Replacements in a minibinder against a PPOX class F420-dependent enzyme

The target is a bacterial PPOX class F420-dependent enzyme.

Target sequence: MNTLLTDQHTNLLASAQIGHMATSDSKGVPRIIPVCFVEVSGNIYSMIDKKPKVTDMTKLKRLQNILSNPNVSFLIDHYEEDWDKLWYLQINGKASLIDTPHSEMHDQLIRKYPPYTVMNVSHQPLIRIIPESINLWVNNN

Starting minibinder sequence: MRIRLGPDAEDYYLYRARVGDEEIEIIAAKDADDDDLDMFVMYLMLFAWRNGKPFSFELIEER

The predicted pose of the binder on its target:
Amino acid sequence: MNTLLTDQHTNLLASAQIGHMATSDSKGVPRIIPVCFVEVSGNIYSMIDKKPKVTDMTKLKRLQNILSNPNVSFLIDHYEEDWDKLWYLQINGKASLIDTPHSEMHDQLIRKYPPYTVMNVSHQPLIRIIPESINLWVNNN
Amino acid sequence: MRIRLGPDAEDYYLYRARVGDEEIEIIAAKDADDDDLDMFVMYLMLFAWRNGKPFSFELIEER
Repeated sequence: MNTLLTDQHTNLLASAQIGHMATSDSKGVPRIIPVCFVEVSGNIYSMIDKKPKVTDMTKLKRLQNILSNPNVSFLIDHYEEDWDKLWYLQINGKASLIDTPHSEMHDQLIRKYPPYTVMNVSHQPLIRIIPESINLWVNNN
Repeated sequence: MRIRLGPDAEDYYLYRARVGDEEIEIIAAKDADDDDLDMFVMYLMLFAWRNGKPFSFELIEER
């Protein structure tokens, strides 16, 4: 199992609650949305949350983009007044739709975000990001 | 309170979110970009969780 992610990367990914996923269409028109996510075995997974009566995944712009252009960027960061605690992690890679993910992925999402337990999100499709490059900065001052 | 996500539309879904004792009705156009609804509901869910409040989300009406 090859991965670009180090323990430092995975620790930051576990601690961050919101990631920003940038997608673009085939013409390069960008879109950025905040998502909940987990890292599992070197890949990043975010949930496609099916709402009542709006479960047509083809209406999700992020999914339309990924299907026509799999290149994505993913950003997590931490900003606060204490400079010693600042950092950012940018991951570029390829995204794809995982229609029937292994139940472990949903379990990890629920562990990180307990409210998903009551939202009955099991068996939902996921977006998987396979990292290709990583840009990390951590302020050690 | 009641908010509208996306543009005015004659055809819409009406949802209700509850965060603790607070109730929010959400109007979403049937043709709208569903990312808006996903992002808004996600932030409500996370807010409820971080504040120890129960959260629910349901469809009330379709026009």

All structures and binding outcomes here are predicted by computation, and none is measured.

Round 1 makes the replacements F57I+L59V in strand 4 of the starting design, which serves as the first template. Binder F57 rests against target K51, and binder L59 against K53 in the same target loop. Predicted affinity is about the same, so the template is kept. Both smaller side chains now touch target P52, while binder V41 loses its contact with target K51. The new packing may roughly make up for the old.

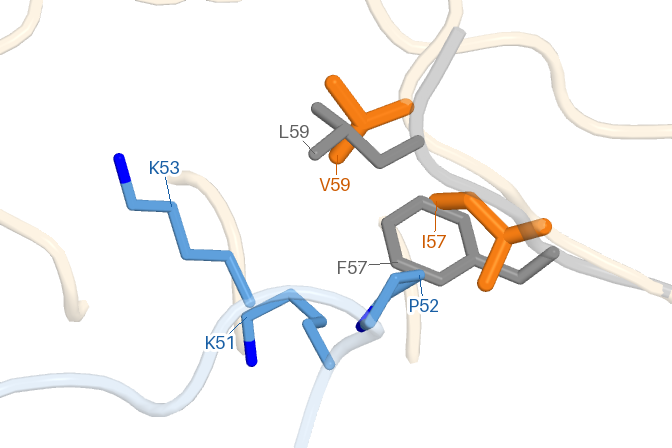
F57I+L59V beside target K51, P52 and K53, with old side chains in gray, new ones in orange and target residues in blue. These views use one predicted model apiece and draw its polar contacts as dashes; a bond that most other predictions lack is treated as absent in the text.

Round 2 tries D34Y+W49Q in helix 1. Binder D34 touches target K59, and binder W49 lies against target Y113, P114 and P115. Predicted affinity rises, and both replacements enter the template. Binder Y34 packs against target V54. Binder Q49 keeps the proline contacts and forms hydrogen bonds to target Q17 and the backbone of target K112. An amide plausibly suits these polar partners, while the tyrosine ring covers a nonpolar side chain, but neither replacement can be credited separately.

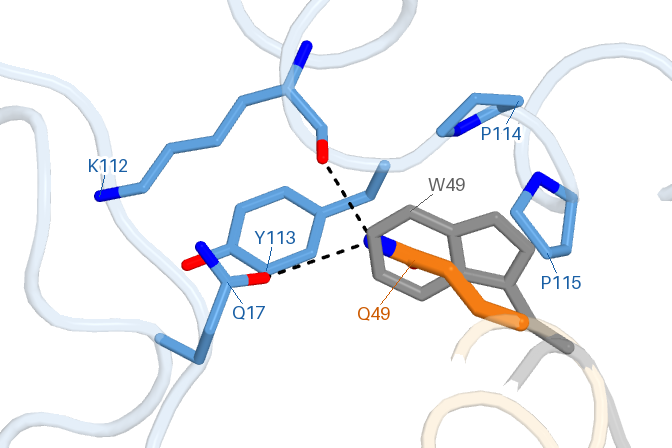
W49Q with target Q17, K112, Y113, P114 and P115.

Round 3 introduces M45Q+Q49E in helix 1. Binder M45 sits among target Y113, P115, Y116 and M119, and binder Q49 hydrogen-bonds to target Q17 and K112. Predicted affinity falls sharply, and the pair is dropped. Binder Q45 touches only target Y116, bonding to its backbone, and binder E49 retains only target P114. Glutamine probably serves this nonpolar patch less well than methionine, and a charged glutamate cannot donate a hydrogen bond as glutamine does. Either or both could be responsible.

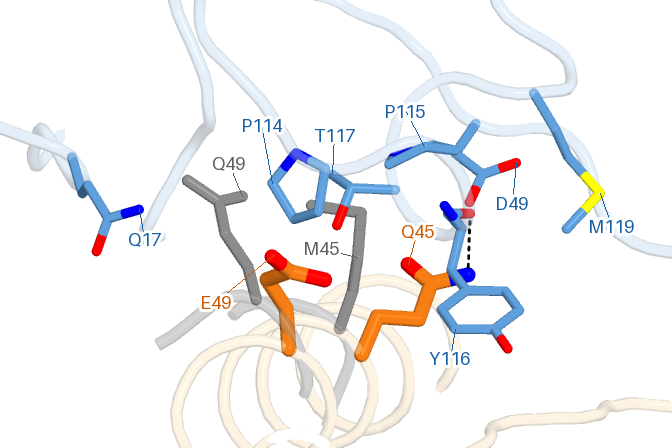
M45Q+Q49E with target Q17, D49, P114, P115, Y116, T117 and M119.

Round 4 tests D35N+L37R near the start of helix 1. Binder D35 forms salt bridges with target R31 and R62 and hydrogen bonds to the nearby backbone, while binder L37 leans on target K51. There is little change in predicted affinity, and the template stays. The binder adopts a different pose, with its N35 bonded to the backbone of target P34 and its R37 against target M119. Because the whole arrangement moves, this says little about whether the original pose can spare the aspartate.

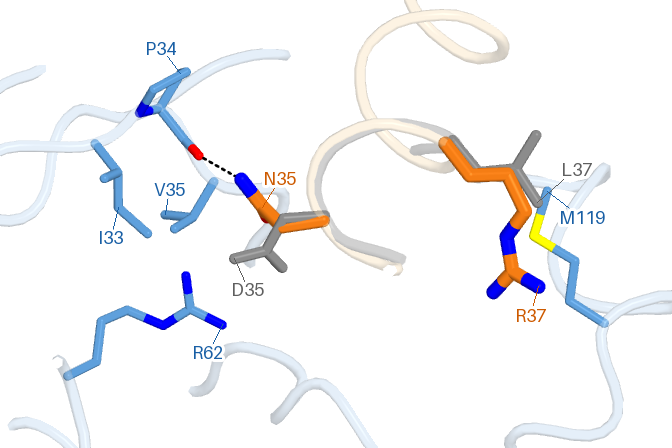
D35N+L37R, with the old binder laid onto the new pose, near target I33, P34, V35, R62 and M119.

Round 5 makes F55Y in strand 4, where the phenylalanine contacts target P115 and M119. Predicted affinity holds about level, and the template keeps F55. The tyrosine meets the same partners, suggesting that the ring does the work and the hydroxyl adds little.

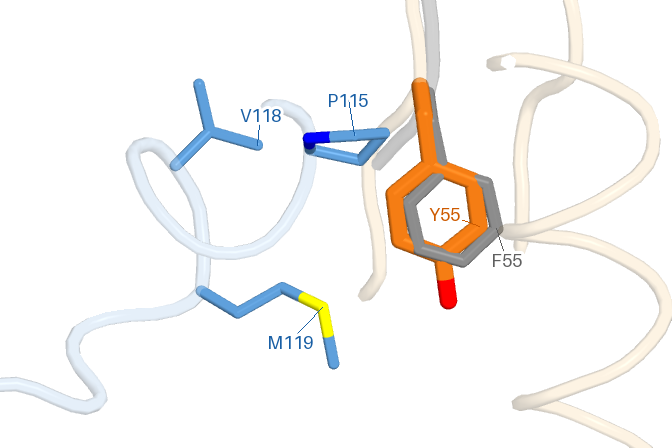
F55Y beside target P115, V118 and M119.

Round 6 tries M39F+M42W in the middle of helix 1. Binder M39 lies on target I33 and P34, and binder M42 on target P34, V35 and C36. A large fall in predicted affinity follows, and neither is kept. Binder F39 touches only target P34. Binder W42 holds the methionine's contacts and adds a hydrogen bond to target Y116, while binder M45 loses target Y113. Bulky, rigid rings may keep the helix from settling against the target strand, although the cost cannot be assigned to one of them.

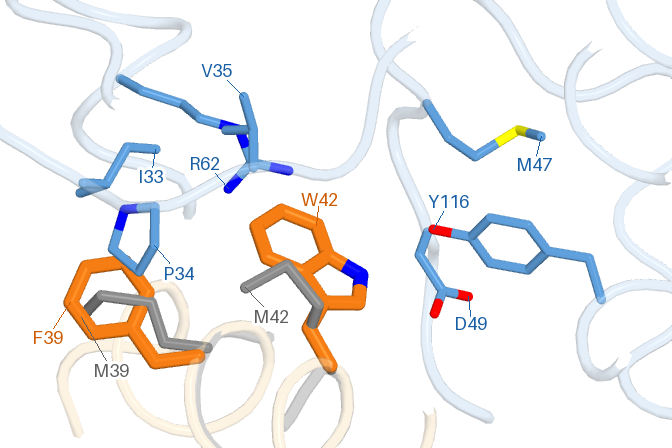
M39F+M42W with target I33, P34, V35, M47, D49, R62 and Y116.

Round 7 combines D38A+Q49Y in helix 1. Binder D38 pairs with the positive charges of target K51 and R62, and binder Q49 bonds to target Q17 and K112. Predicted affinity falls, leaving the template unchanged. The alanine only grazes the target and cannot form the salt bridges. The tyrosine stays against target P114 and P115 without the glutamine's hydrogen bonds. Lost polar interactions at one or both sites are the likely cause.

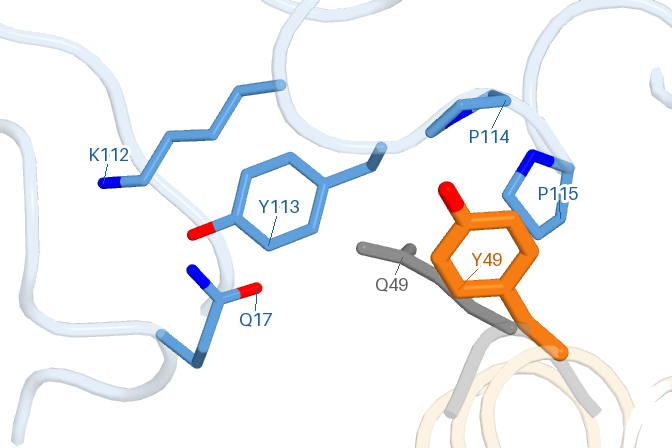
Q49Y with target Q17, K112, Y113, P114 and P115.

Round 8 introduces L46P+E62I. Binder L46, in helix 1, nestles among target I18, C36 and Y113, and binder E62, in strand 4, forms a salt bridge with target K53. Predicted affinity falls steeply, and both are discarded. The binder can no longer be placed reliably on the target, so the new contacts are unknown. Proline lacks the backbone NH that a helix needs and may distort this one, though the removed charge could also matter.

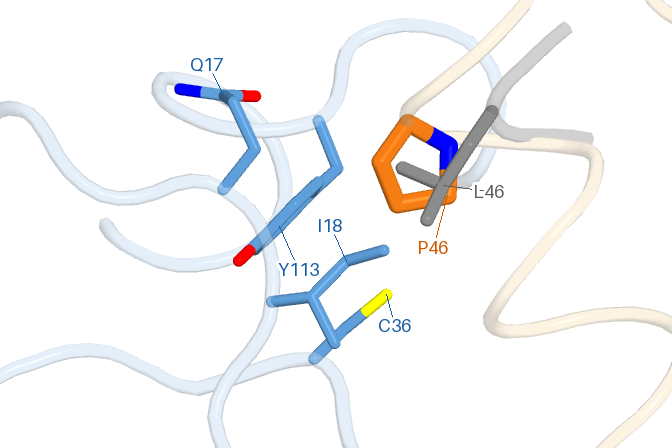
L46P with target Q17, I18, C36 and Y113.

Round 9 tests L46E alone, replacing the same leucine that contacts target I18, C36 and Y113. Here too predicted affinity falls a long way, and the template keeps L46. No dependable bound arrangement emerges. Glutamate is comfortable in helices, so the likelier problem is a charge placed where the target offers a nonpolar surface.

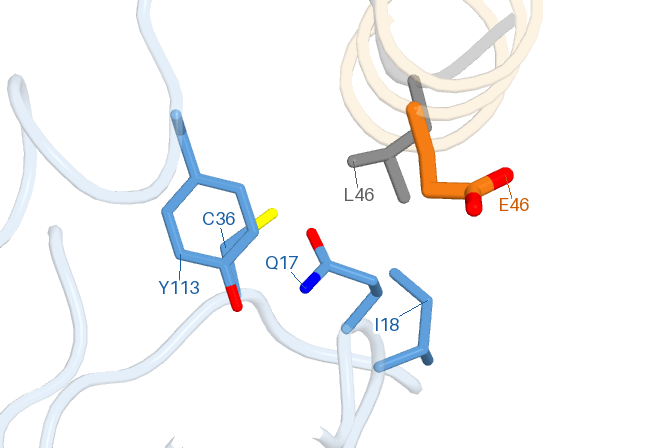
L46E with target Q17, I18, C36 and Y113.

Round 10 makes A28F in strand 3, where the alanine has no consistent contact with the target. Predicted affinity rises, and F28 joins the template. The ring reaches target V54, which binder L37 now touches too. Binder Y15 also picks up target P52, and binder Y34 picks up target L60. The larger side chain appears to fill a gap beside the target loop that alanine is too short to span.

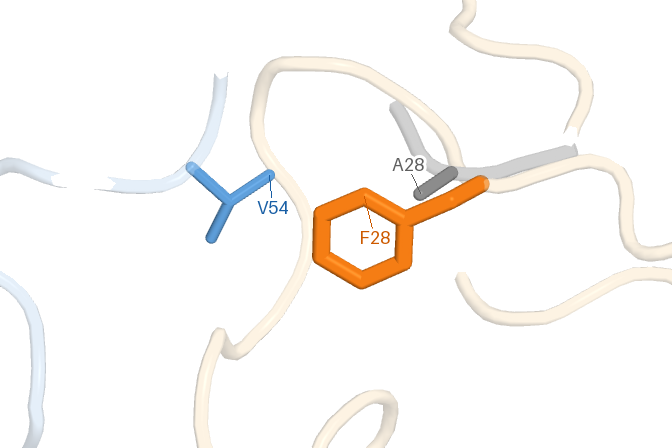
A28F beside target V54.

Round 11 tries E10K+I60L, in a binder loop and strand 4 respectively. Neither old residue is in regular contact with the target. Predicted affinity hardly moves, and the template stands. The new side chains do not engage the target either, which probably explains why even a charge reversal is tolerated.

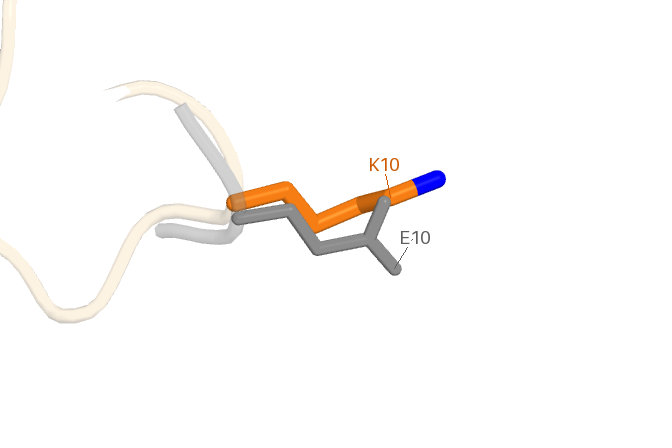
E10K, with no target residue near enough to be drawn.

Round 12 combines D33E+Q49A. Binder D33, in the loop before helix 1, forms a salt bridge with target R31. Binder Q49 bonds to target Q17 and K112 and rests on target Y113, P114 and P115. The result is a fall in predicted affinity, so the pair is set aside. Binder E33 keeps the bridge and adds another to target K61, but binder A49 touches only target P115. Losing the glutamine's interactions plausibly outweighs the added charge pair, though this round does not separate the two.

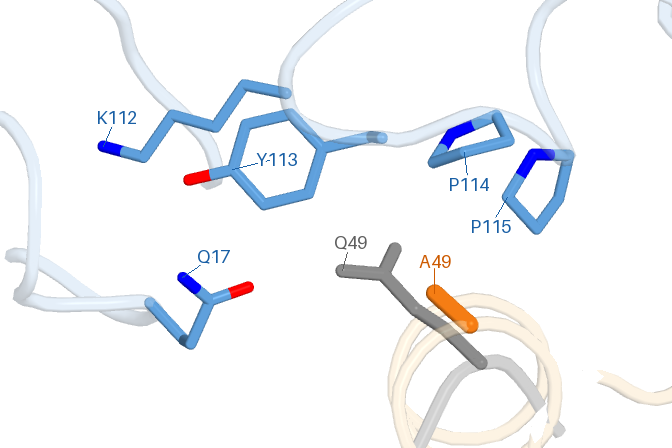
Q49A with target Q17, K112, Y113, P114 and P115.

Round 13 tests L59F in strand 4, where the leucine lies along target P52 and K53. Predicted affinity is essentially unchanged, and L59 remains in the template. The ring meets the same residues, while binder E62 loses its salt bridge to target K53. Extra bulk seems to bring no net benefit here.

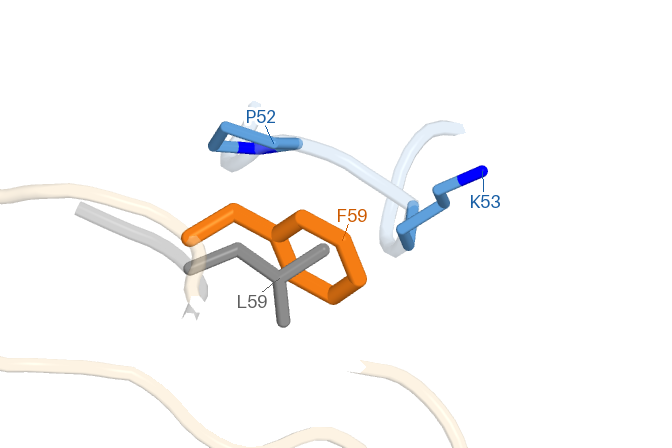
L59F beside target P52 and K53.

Round 14 introduces L46W at the helix 1 leucine seated among target I18, C36 and Y113. Predicted affinity falls, and the replacement is not kept. The tryptophan touches target Q17 instead of those partners, and binder Y43 loses target I18. Being hydrophobic is apparently not enough, as the indole seems too large for the space leucine occupies.

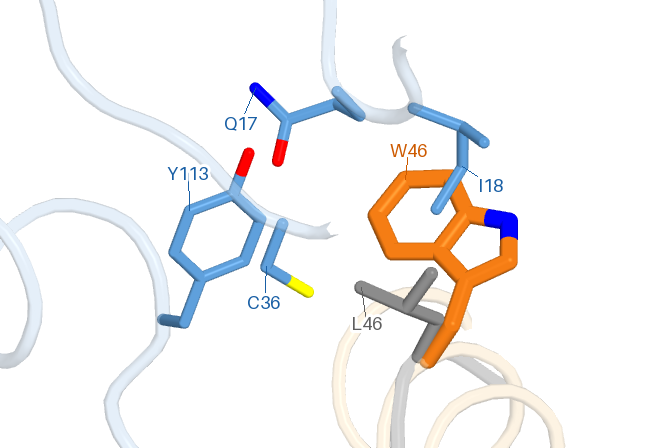
L46W with target Q17, I18, C36 and Y113.

Round 15 makes L46I, again starting from leucine against target I18, C36 and Y113. Predicted affinity stays close to that of the template, which is retained. Isoleucine keeps target I18 and C36, and binder R50 takes over from binder Q49 in bonding to target Q17. Taken with the proline, glutamate and tryptophan variants, this suggests that the site prefers an aliphatic side chain of about leucine's size.

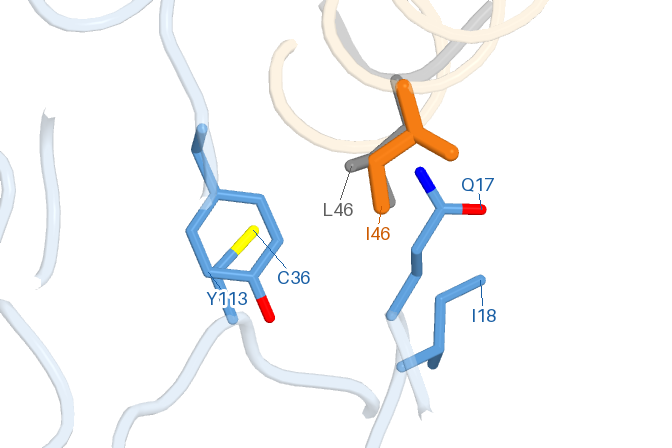
L46I with target Q17, I18, C36 and Y113.

Round 16 tries F28Y at the strand 3 ring that covers target V54. No clear shift in predicted affinity appears, and the template keeps F28. Tyrosine covers the same valine, with some neighboring contacts gained and others lost. Either ring seems to provide the reach that alanine lacks.

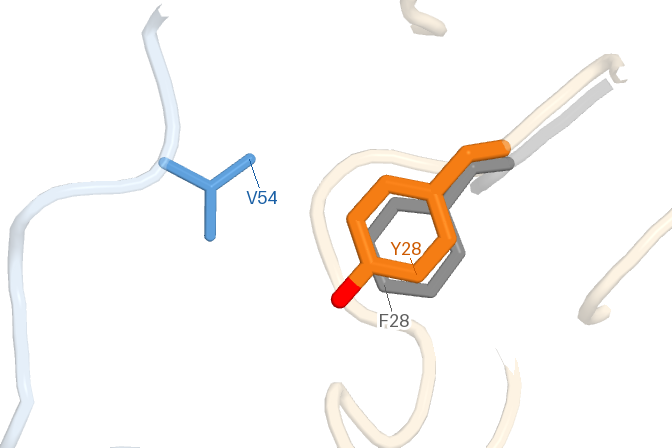
F28Y beside target V54.

Round 17 tests D35W in helix 1. The aspartate forms salt bridges with target R31 and R62 and a hydrogen bond to the latter's backbone. Predicted affinity falls heavily, so D35 stays in the template. Tryptophan lies against target R31 and I33 with none of those polar interactions, and binder M39 loses target I33. Since asparagine is tolerated in round 4, albeit with L37R and in another pose, the cost may reflect added bulk as well as lost charge.

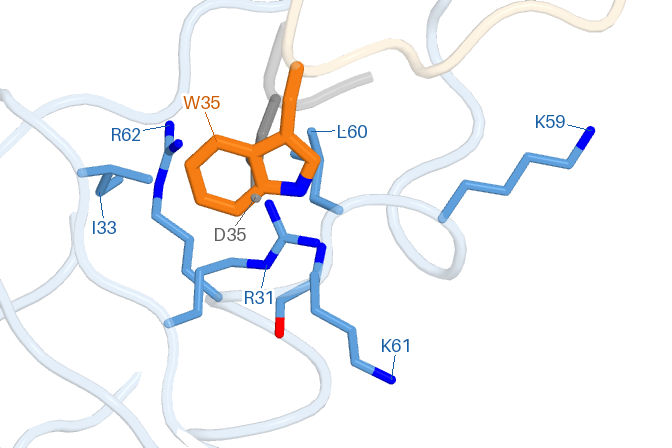
D35W with target R31, I33, K59, L60, K61 and R62.

Round 18 introduces M39I in helix 1, where the methionine rests on target I33 and P34. Predicted affinity rises, and I39 is carried into the template. Isoleucine touches the same residues, and binder D33 gains a salt bridge to target K61, while binder D35 loses its backbone hydrogen bond to target R62. The contacts do not clearly explain the gain. A compact, branched side chain may fit this strand better than flexible methionine or the phenylalanine of round 6.

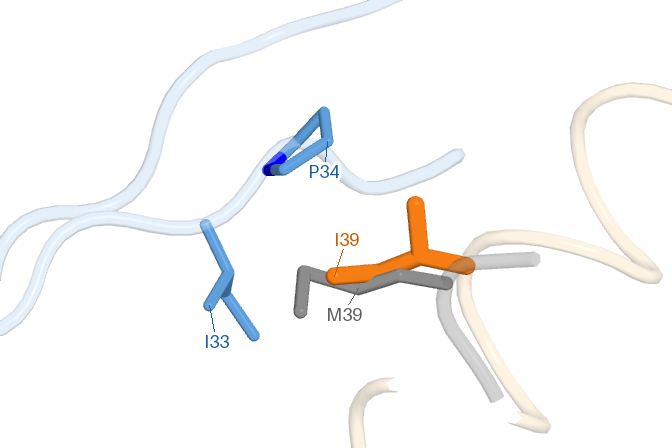
M39I beside target I33 and P34.

Round 19 makes F57L in strand 4, where the ring now spans target K51 and M119. With leucine, predicted affinity falls, and the template keeps F57. The leucine reaches only target K51, and binder Y34 loses target D56. Shorter reach may be the cause. Isoleucine, paired with L59V, has no clear cost in round 1, but in that template the ring has no contact with target M119 to lose.

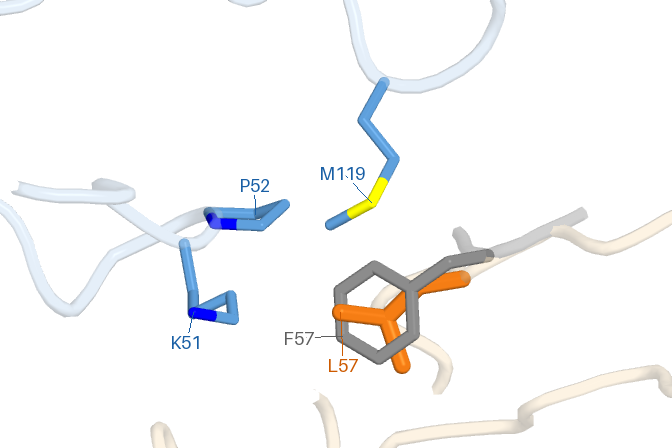
F57L with target K51, P52 and M119.

The best design overall carries A28F+D34Y+M39I+W49Q. Its predicted affinity is far above that of the starting design, and its interface is modelled with confidence.

Final sequence: MRIRLGPDAEDYYLYRARVGDEEIEIIFAKDADYDDLDIFVMYLMLFAQRNGKPFSFELIEER

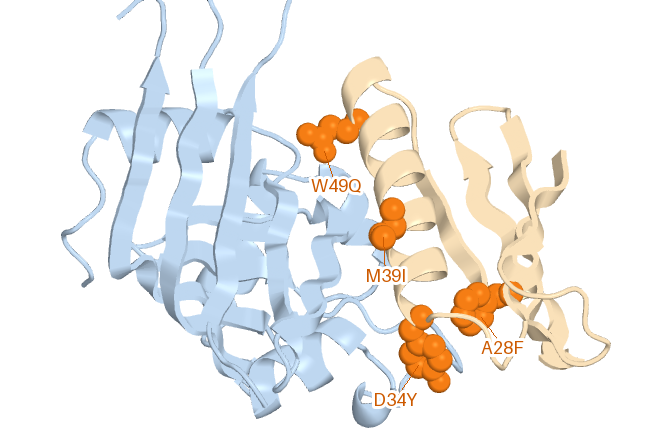
The whole final complex, with the target in pale blue, the binder in pale orange and the side chains that differ from the start as orange spheres.

Against this target, the predictions favor a binder helix with a nonpolar middle and polar contacts at either end. In the middle, binder I39 and M42 cover target I33 through C36, binder M45 meets target P115 and Y116, and binder L46 sits among target I18, C36 and Y113. Medium-sized nonpolar side chains suit these positions. The clearest evidence is at binder position 39, where isoleucine outperforms methionine, and position 46, where leucine and isoleucine fare alike.

Around the start of the helix, the favored designs keep acidic binder residues D33, D35 and D38 facing target R31, K51, K61 and R62. At the far end they have glutamine at binder position 49, bonding to target Q17 and the backbone of target K112, although that position is only ever changed alongside another. They also place aromatic rings at binder positions 28 and 34 against target V54, and keep binder F57 between target K51 and M119. Phenylalanine and tyrosine serve about equally at binder positions 28 and 55, and positions 10, 59 and 60 tolerate the replacements tried.

The predictions argue against glutamate or tryptophan at binder position 46, tryptophan at 35 and leucine at 57. Less directly, the paired replacements warn against proline within the helix, large rings at 39 and 42 together, a polar side chain at 45, and giving up the acid at 38 or the amide at 49.